Side-chain changes in an antibody against Sigma 54 modulation protein

The target is Sigma 54 modulation protein / S30EA ribosomal protein from Rhodobacterales: MQIQVNTDNFIHGDERVIEVAKAAVLNDLGHMDERLTRIEVHLKDQNAEKHGPDHILCTIEARPRGMDPMSAHHGAADIQAALKGSAKKLRTRLSSVFEKASAHR

The starting antibody Fv, with its heavy chain (HC) and light chain (LC) each numbered sequentially: VH: EVQLVQSGAEVKKPGSSVKVSCKASGGSFSIYTYSWVRQAPGQGLEWMGVIFPLLGDTDYAQKFQGRVTITADESTSTAYMELSSLRSEDTAVYYCARIVILKSTPILAYWGQGTLVTVSS VL: NFMLTQPHSVSESPGKTVTISCTRSSGSIRISSVQWYQQRPGSAPTTVIYRNDERPSGVPDRFSGSIDSSSNSASLTISGLKTEDEADYYCQSHEDSTGNMVFGGGTKLTVL

Predicted starting complex, target first:
Amino acid sequence: MQIQVNTDNFIHGDERVIEVAKAAVLNDLGHMDERLTRIEVHLKDQNAEKHGPDHILCTIEARPRGMDPMSAHHGAADIQAALKGSAKKLRTRLSSVFEKASAHR
Amino acid sequence: EVQLVQSGAEVKKPGSSVKVSCKASGGSFSIYTYSWVRQAPGQGLEWMGVIFPLLGDTDYAQKFQGRVTITADESTSTAYMELSSLRSEDTAVYYCARIVILKSTPILAYWGQGTLVTVSS
Amino acid sequence: NFMLTQPHSVSESPGKTVTISCTRSSGSIRISSVQWYQQRPGSAPTTVIYRNDERPSGVPDRFSGSIDSSSNSASLTISGLKTEDEADYYCQSHEDSTGNMVFGGGTKLTVL
């Protein structure tokens, strides 16, 4: 699978952030590699200065082979926690979808 | 080249605990995942658990849930496995291994030399 | 939860071909990729096949892997068998919902 990392205008998307994002995705989704063609990671700083400690939103979209894309998101106080939460939610969703597809027979 | 160097052999009494260390060389420690695998004498490989140091994320095989604790110290590039309430059947060689992603597939590519833990009365 | 079942031992003469099977007890063998590890006595395991049929750099091309949906199994094939191939061989896959590793019971290969 290919992993693309995108940040909004409020998050500096340097080499470190990209490395961390790729590592977090592979930690939870790496074992699903043969069934995934593309992963897109979106990091967004929503509203940090005013209202919430959970101002980082991570959305991860997966493109399974032969299936429609699906995604999960998680808000947290920092990039690492947002990545962790989103990757785990997406793993759970993908595992459920793949289990149902395997059982279809 | 990555090297994983484990602590030395230990002899333990039943009911005690053991903590095995695994020091990694070369590169960023915390962005890789580390598994612990044991092998009783004359027997096969048994997966125990995994740690992702960057996020502090761990998971354990159900057989060891409640007795095993896997930790990491980024400042020393060292992973640890602690197994409590030792019994004679816990006598084994304990390996740490770094997971490498090859063509987006997680494999146990780098292994420590193994640590013999002997549990005897 | 699933198990990977391997024969306890196999043997064959130098220069011949041996195949080691790895049968998955539940769910399709195709759900997760299969890795193969070689372990010589007194040594840590090394990877000889990953992602069902890929060889890491440095592994001879006489090592090959395959999967068969009809028998729900993976196979490691070693052609041109050499005495240095005498070792224990383990298949390994992943539990899909957790990513946790599952090992087969291991196969002792004897080269006679």
């Amino acid at each position: 699978m290919q992993i693309q990392v995108n940040t909004d205008n409020f998050i500096h998307g340097d080499e470190r952030v990209i490395e961390v994002a790729k590592a977090a995705v592979l930690n939870d989704l790496g074992h699903m590699d043969e069934r995934l063609t593309r992963i897109e990671v979106h990091l967004k700083d929503q509203n940090a200065e005013k209202h919430g400690p959970d101002h980082i939103l991570c959305t991860i979209e997966a493109r399974p082979r032969g299936m429609d894309p699906m995604s999960a998101h998680h808000g947290a106080a920092d990039i690492q926690a947002a990545l962790k939460g989103s990757a785990k939610k997406l793993r759970t969703r993908l595992s459920s979808v793949f289990e149902k597809a395997s059982a279809h027979r | 080249e990555v090297q994983l160097v484990q602590s030395g052999a230990e002899v333990k009494k039943p009911g005690s605990s053991v903590k095995v260390s695994c020091k990694a060389s070369g590169g960023s420690f915390s962005i890789y995942t580390y598994s612990w695998v044991r092998q009783a004498p004359g027997q096969g490989l048994e997966w125990m658990g995994v740690i992702f140091p960057l996020l502090g994320d761990t998971d354990y095989a159900q057989k060891f849930q409640g007795r095993v604790t896997i930790t990491a110290d980024e400042s020393t590039s060292t992973a640890y496995m602690e197994l409590s309430s030792l019994r004679s059947e816990d006598t084994a060689v304990y390996y740490c291994a770094r997971i490498v992603i090859l063509k987006s597939t997680p494999i146990l590519a780098y292994w420590g030399q193994g640590t013999l833990v002997t549990v005897s009365s | 939860n699933f198990m990977l079942t391997q024969p306890h031992s196999v043997s064959e003469s130098p220069g011949k071909t041996v195949t080691i099977s790895c049968t998955r007890s539940s769910g399709s063998i195709r759900i997760s990729s299969v890795q193969w590890y070689q372990q010589r006595p007194g040594s840590a395991p090394t990877t000889v096949i990953y992602r069902n049929d890929e060889r890491p750099s440095g592994v001879p091309d006489r090592f090959s892997g395959s999967i068969d949906s009809s028998s729900n199994s993976a196979s490691l094939t070693i052609s041109g068998l050499k005495t240095e191939d005498e070792a224990d061989y383990y298949c390994q896959s992943h539990e899909d919902s957790t990513g946790n590793m599952v090992f087969g019971g291991g196969t002792k290969l004897t080269v006679l």

Every structure and effect described here comes from a computational prediction, with nothing measured.

Step 1. Consider HC D57Q, T105K and P106H together. In CDR-H2, HC D57 forms a salt bridge with target K88, hydrogen-bonds to N27, touches K84 and lies near the like-charged D28. In CDR-H3, HC T105 grazes target D33, and HC P106 rests against target G30 and H31. Do the changes raise, lower or preserve binding?

Prediction: They lower it, and the starting design remains the incumbent. The variant cannot be placed reliably on the target. Losing the salt bridge or the proline's rigidity could be responsible, but the effects cannot be separated.

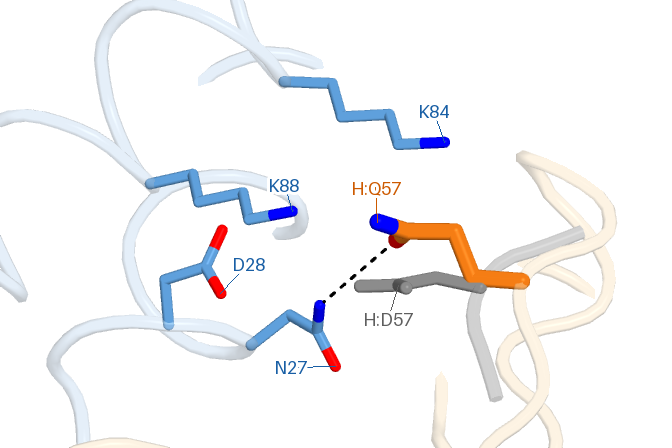
HC D57Q with target N27, D28, K84 and K88, showing the old side chain in gray, the new one in orange and the target's residues in blue. In every panel, a dashed line is a polar contact in that particular model; a bond that most other predictions lack is treated as absent in the text.

Step 2. HC F52 in CDR-H2 lies against A23, A24 and N27 on a target helix. True or false: HC F52L makes the antibody a weaker binder.

Prediction: True, it becomes weaker. Leucine's contacts are uncertain. It is still hydrophobic, but may cover the shallow surface of two alanines less well than a broad ring.

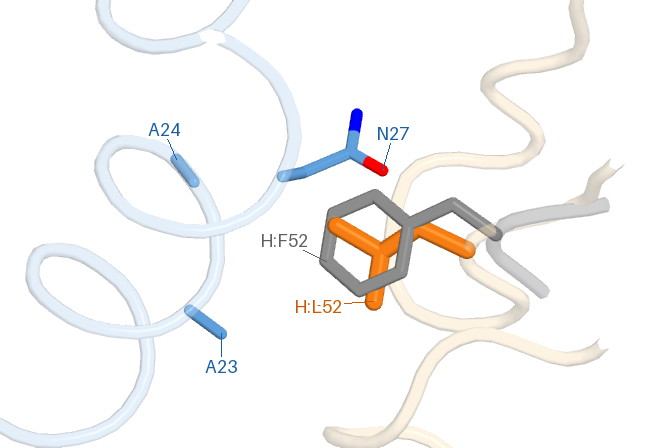
HC F52L beside target A23, A24 and N27.

Step 3. LC G99 in CDR-L3 only brushes target H31. Is the LC G99L variant an improvement over the incumbent?

Prediction: No, it is a setback, and no dependable pose shows why. Glycine fits tight spaces and allows unusual backbone angles, so leucine may crowd or reshape the loop.

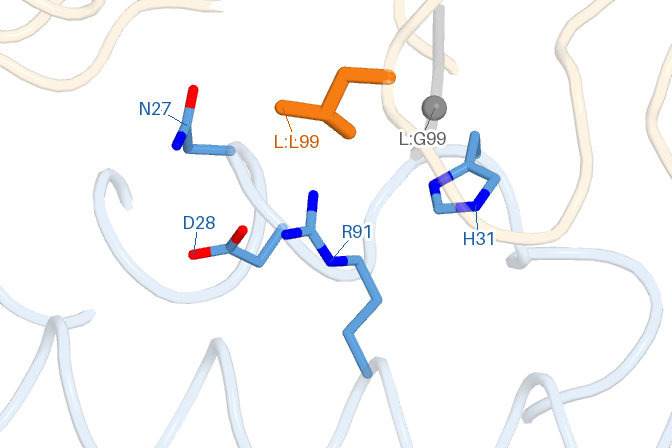
LC G99L with target N27, D28, H31 and R91.

Step 4. Suppose HC D57H, HC K103Y and LC H94N are introduced. HC D57 pairs with target K88, HC K103 in CDR-H3 skims target D33, and LC H94 in CDR-L3 leans on target H31. What happens to binding?

Prediction: It probably weakens. The new contacts are unresolved. The negative charge at HC 57 is lost again, although either companion change could also be costly.

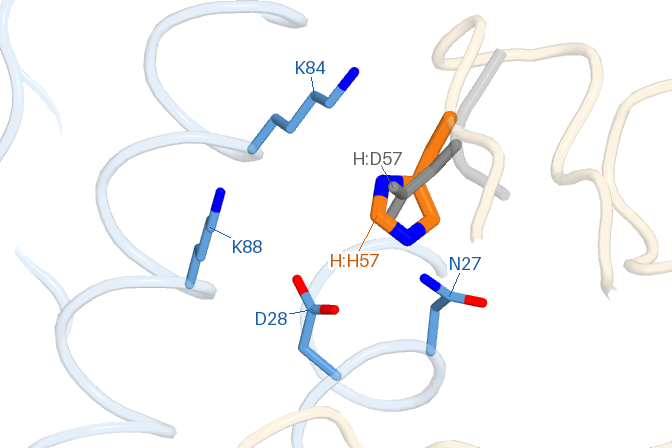
HC D57H near target N27, D28, K84 and K88.

Step 5. Consider HC D57N, LC S32D and LC D96L. HC D57 bridges to target K88, and LC S32 in CDR-L1 lightly touches target H31 and R35. LC D96 in CDR-L3 has a salt bridge to target R35 and a backbone hydrogen bond to H31. Does this set raise, lower or preserve binding?

Prediction: It lowers it. With three charges altered at once and no trustworthy pose, the loss cannot be assigned to any one change.

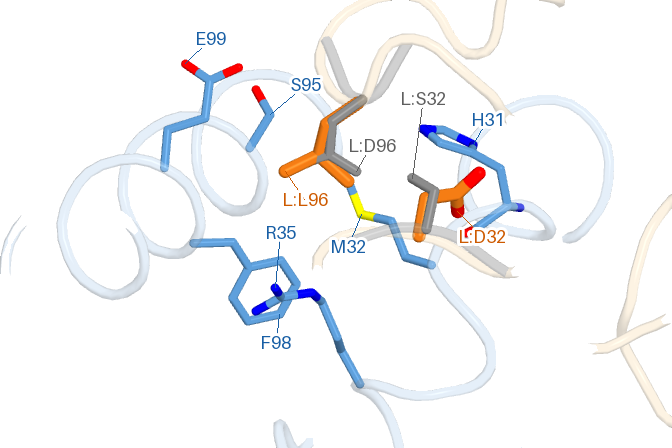
LC D96L and LC S32D with target H31, M32, R35, S95, F98 and E99.

Step 6. HC L54 in CDR-H2 makes a hydrophobic contact with target V20. True or false: HC L54I weakens binding.

Prediction: True, it weakens in this background. Isoleucine branches closer to the backbone and may sit differently among the present neighbours, but the pose is too uncertain to explain the result.

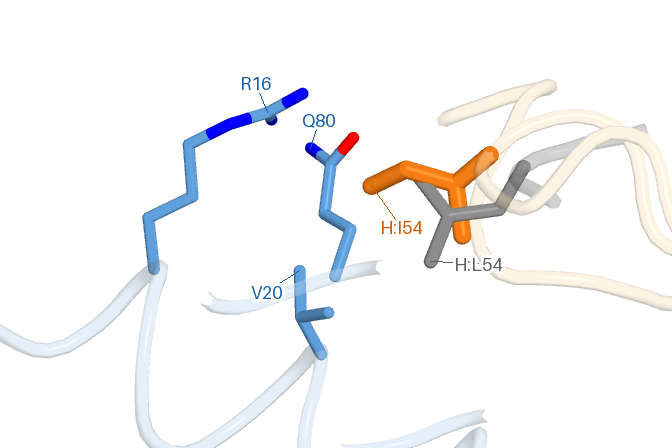
HC L54I beside target R16, V20 and Q80.

Step 7. HC F52T puts a small polar residue in place of the ring covering target A23, A24 and N27. Is this variant an improvement over the incumbent?

Prediction: No, it falls behind, with no clear placement on the target. Since leucine and threonine both lose here, the site seems to favor the size or flatness of phenylalanine.

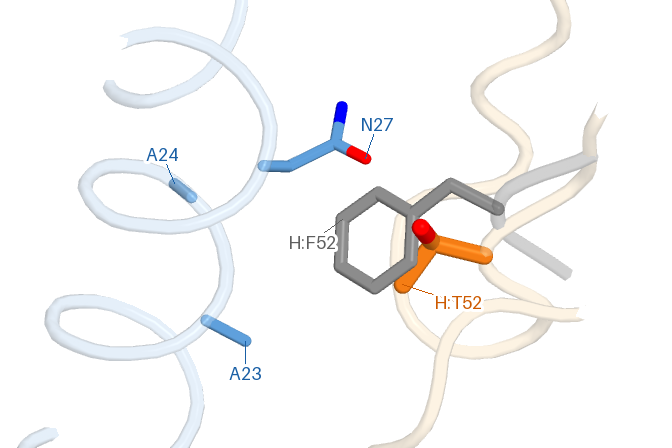
HC F52T with target A23, A24 and N27.

Step 8. LC T98 in CDR-L3 makes a backbone hydrogen bond to target R91. Suppose LC T98Y is introduced. What happens to binding?

Prediction: It probably weakens a great deal, and no reliable pose emerges. Tyrosine has the same backbone atoms, so the trouble may be that its bulk shifts the loop that presents them to target R91.

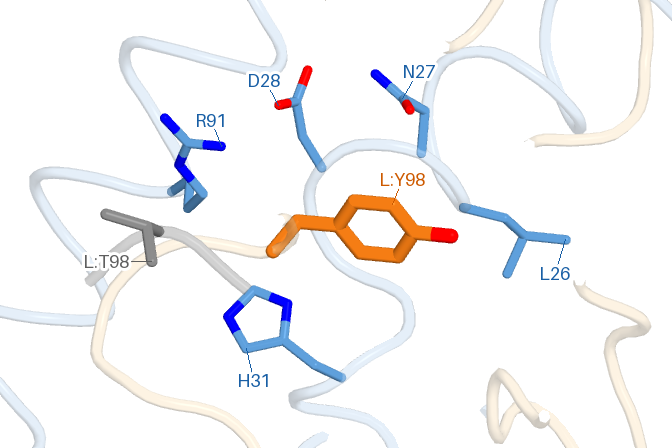
LC T98Y laid onto the earlier design's pose, with target L26, N27, D28, H31 and R91.

Step 9. Consider HC P106Y, which replaces the proline nestled against target loop residues G30 and H31. Does it raise, lower or preserve binding?

Prediction: It lowers it. Where the tyrosine settles is unclear. Proline is compact and restrains the backbone, which plausibly suits a close approach to the target's glycine better than a large ring does.

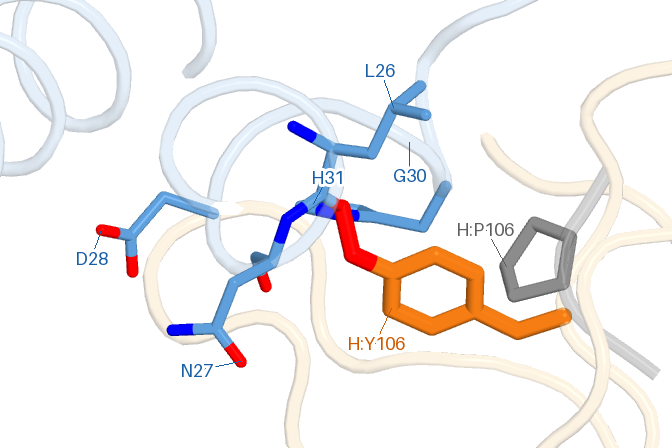
HC P106Y near target L26, N27, D28, G30 and H31.

Step 10. HC D57E keeps the charge of the aspartate that links target N27 and K88, and adds one methylene group. True or false: it makes the antibody a weaker binder.

Prediction: True, it becomes weaker. Although its contacts cannot be assigned, charge alone appears insufficient. Aspartate's shorter reach may be what lets it meet both partners beside the negative target D28.

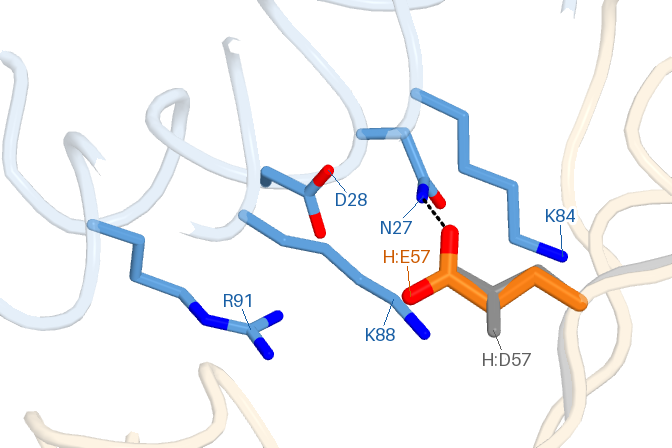
HC D57E with target N27, D28, K84, K88 and R91.

Step 11. HC L54Y exchanges the leucine against target V20 for an aromatic residue. Is this an improvement over the incumbent?

Prediction: No, it loses ground. The bound arrangement is uncertain, but together with the isoleucine result, this suggests that shape matters here as well as hydrophobic character.

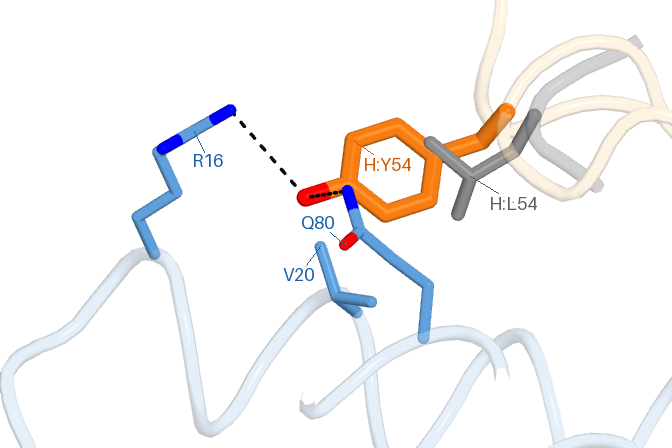
HC L54Y beside target R16, V20 and Q80.

Step 12. Suppose HC L54D, HC I101L and LC T98V are introduced. HC L54 touches target V20, HC I101 in CDR-H3 touches target L26, and LC T98 bonds through its backbone to target R91. What happens to binding?

Prediction: It likely drops sharply, leaving no credible pose. A charge facing valine could be costly, as could the loss of threonine's hydroxyl, but none of the three changes is tested alone.

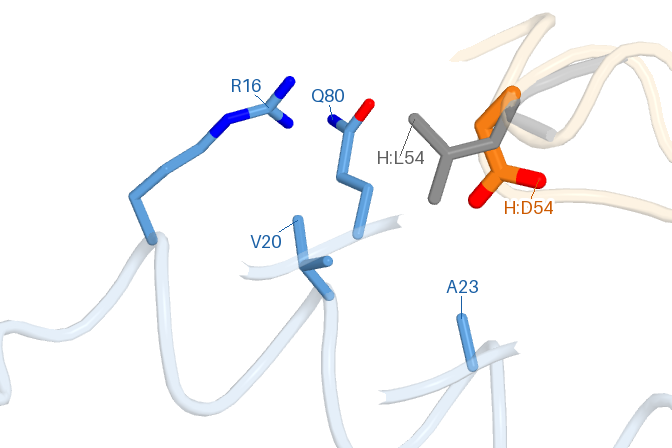
HC L54D laid onto the earlier design's pose, with target R16, V20, A23 and Q80.

Step 13. Consider HC S104D, LC S28F and LC I31V. HC S104 in CDR-H3 hydrogen-bonds to the backbone of target M1 and touches D33. In CDR-L1, LC S28 grazes target S102, and LC I31 makes a backbone hydrogen bond to target R35. Is binding raised, lowered or preserved?

Prediction: It is greatly lowered. Repulsion between HC D104 and target D33 is one possible cause, though the geometry is unresolved and the light-chain changes may contribute.

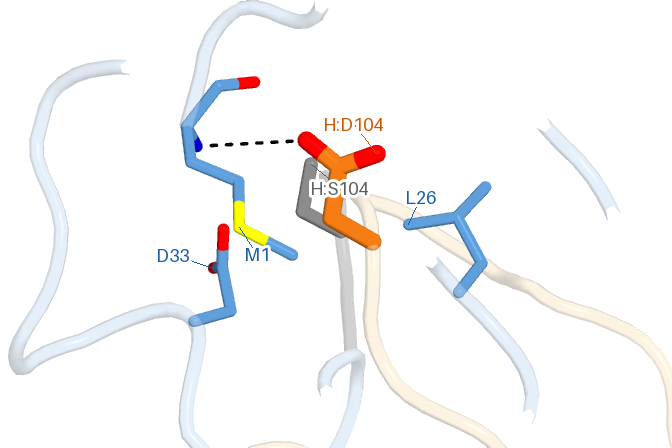
HC S104D with target M1, L26 and D33.

Step 14. LC D96L, on its own, replaces the aspartate that pairs with target R35 and has a backbone hydrogen bond to H31. True or false: it weakens binding.

Prediction: False, binding strengthens, and this variant becomes the incumbent. LC L96 keeps the backbone bond and settles against target M32, S95 and F98. The salt bridge to target R35 disappears, as does one between LC R51 and target E34. Covering a largely hydrophobic patch apparently outweighs both. The loss in step 5 therefore points to its other changes, alone or in combination.

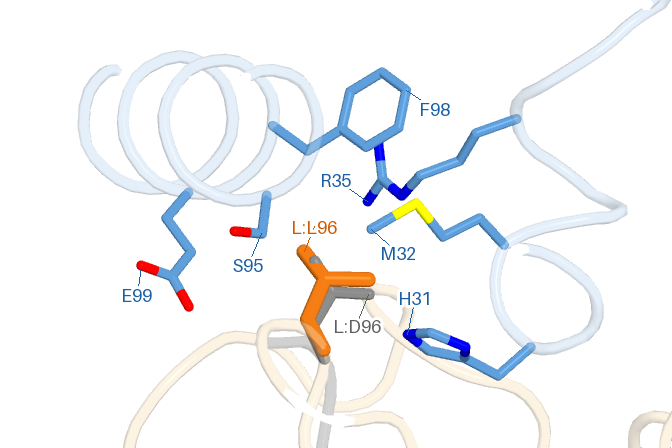
LC D96L among target H31, M32, R35, S95, F98 and E99.

Step 15. LC T98E places an acid at the position whose backbone bonds to target R91. Is it an improvement over the new incumbent?

Prediction: No, it is a large setback, with no convincing pose. A nearby arginine does not guarantee a salt bridge. Every variant that replaces LC T98 fares much worse, suggesting that threonine supports this loop's shape.

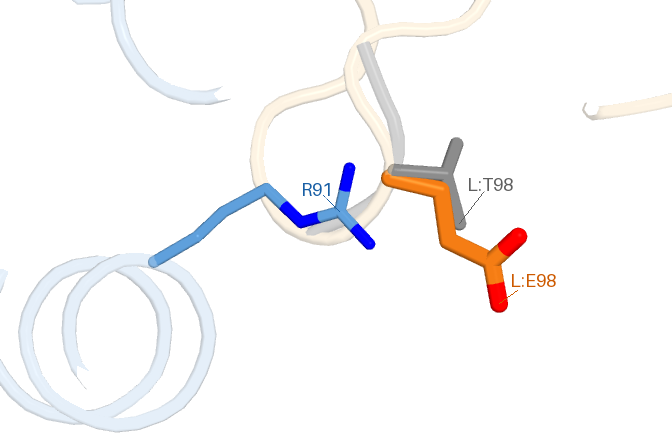
LC T98E beside target R91.

Step 16. Suppose HC D57W, LC L96Y and LC S97D are introduced. HC D57 links target N27 and K88, LC L96 covers target M32, S95 and F98, and LC S97 has a backbone hydrogen bond to target R91. What happens to binding?

Prediction: It probably weakens severely. The new contacts are unknown and the causes are entangled, but two bulky rings could crowd sites that suit smaller residues.

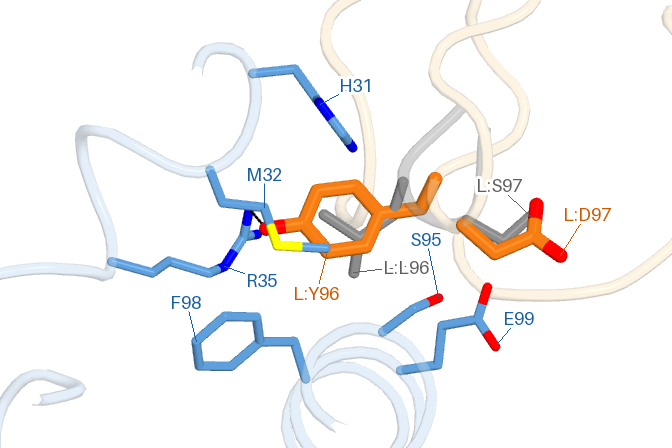
LC L96Y and LC S97D with target H31, M32, R35, S95, F98 and E99.

Step 17. Consider HC I101Y, at the CDR-H3 position where isoleucine rests on target L26. Does it raise, lower or preserve binding?

Prediction: It raises it greatly, and joins LC D96L in the incumbent. HC Y101 keeps the contact with target L26 and hydrogen-bonds to its backbone. Elsewhere, HC S104 closes against target M1, LC R30 gains a backbone hydrogen bond to target R35, and LC S32 bonds to the backbone of target H31. A ring tipped with a hydroxyl may seat both chains better by combining packing with a polar anchor.

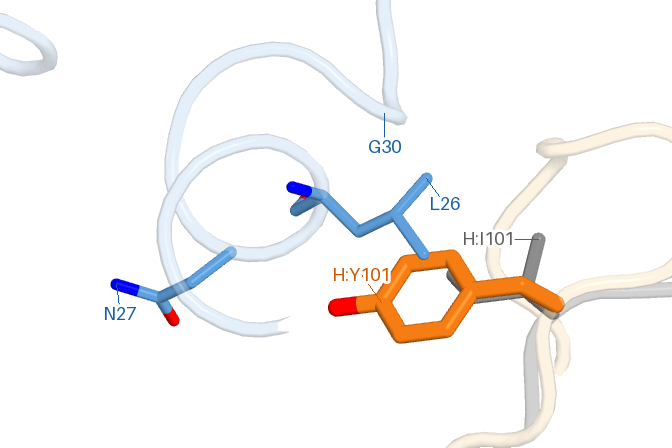
HC I101Y with target L26, N27 and G30.

Step 18. In the incumbent, HC L54 touches target V20 and Q80, HC G56 in CDR-H2 has no consistent partner, and LC I31 lies against target F98. True or false: combining HC L54I, HC G56N and LC I31L weakens binding.

Prediction: False, binding strengthens, and all three changes are kept. LC L31 reaches target F98, E99 and S102, while HC N56 makes a backbone hydrogen bond to target K84. HC I54 only skims target R16, V20 and Q80, but HC I31 gains contact with target V20 and A23, and HC L55 with target A24. Since HC L54I loses alone in step 6, its companions or the altered background may compensate for it, and no single change can take the credit.

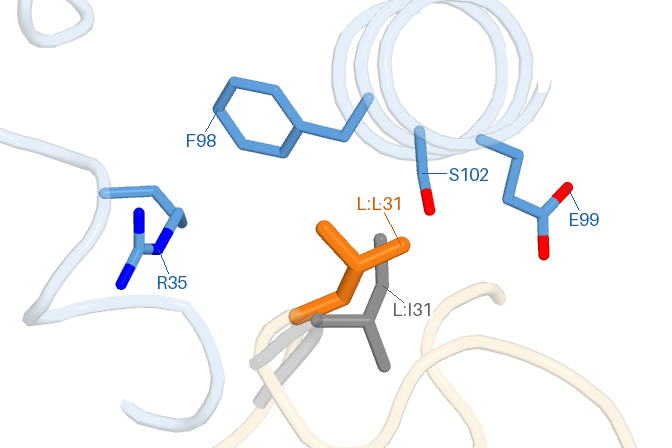
LC I31L beside target R35, F98, E99 and S102.

The best design of the series carries HC L54I, G56N and I101Y with LC I31L and D96L, and is predicted to bind far better than the start, in a confidently modelled complex: VH: EVQLVQSGAEVKKPGSSVKVSCKASGGSFSIYTYSWVRQAPGQGLEWMGVIFPILNDTDYAQKFQGRVTITADESTSTAYMELSSLRSEDTAVYYCARIVYLKSTPILAYWGQGTLVTVSS VL: NFMLTQPHSVSESPGKTVTISCTRSSGSIRLSSVQWYQQRPGSAPTTVIYRNDERPSGVPDRFSGSIDSSSNSASLTISGLKTEDEADYYCQSHELSTGNMVFGGGTKLTVL

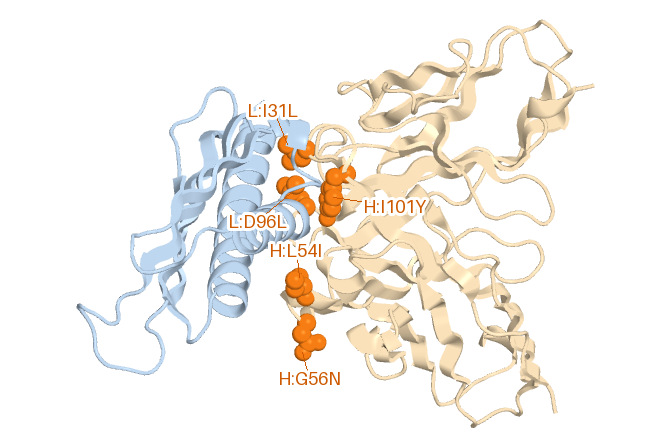
The whole final complex, with the target in pale blue, the binder in pale orange and the side chains that differ from the start as orange spheres.

The predictions favor a binder that covers this target's hydrophobic patches while keeping closely fitted polar contacts. The clearest gains come from tyrosine at HC 101 against target L26, and leucine at LC 96 against target M32 and S95. The tyrosine's packing persists in the final model, although its hydrogen bond does not. Leucine at LC 31, isoleucine at HC 54 and asparagine at HC 56 are supported only as a group.

They also favor keeping phenylalanine at HC 52 over target A23 and A24, the short acid at HC 57 between target N27 and K88, and proline at HC 106 against target G30 and H31. Near target R91 and H31, they prefer threonine at LC 98 and glycine at LC 99. They argue against smaller side chains at HC 52, a longer acid at HC 57, aromatic bulk at HC 54 or HC 106, and especially tyrosine or glutamate at LC 98. Acids facing target V20 or D33 also look unfavorable, though that evidence comes only from combined changes.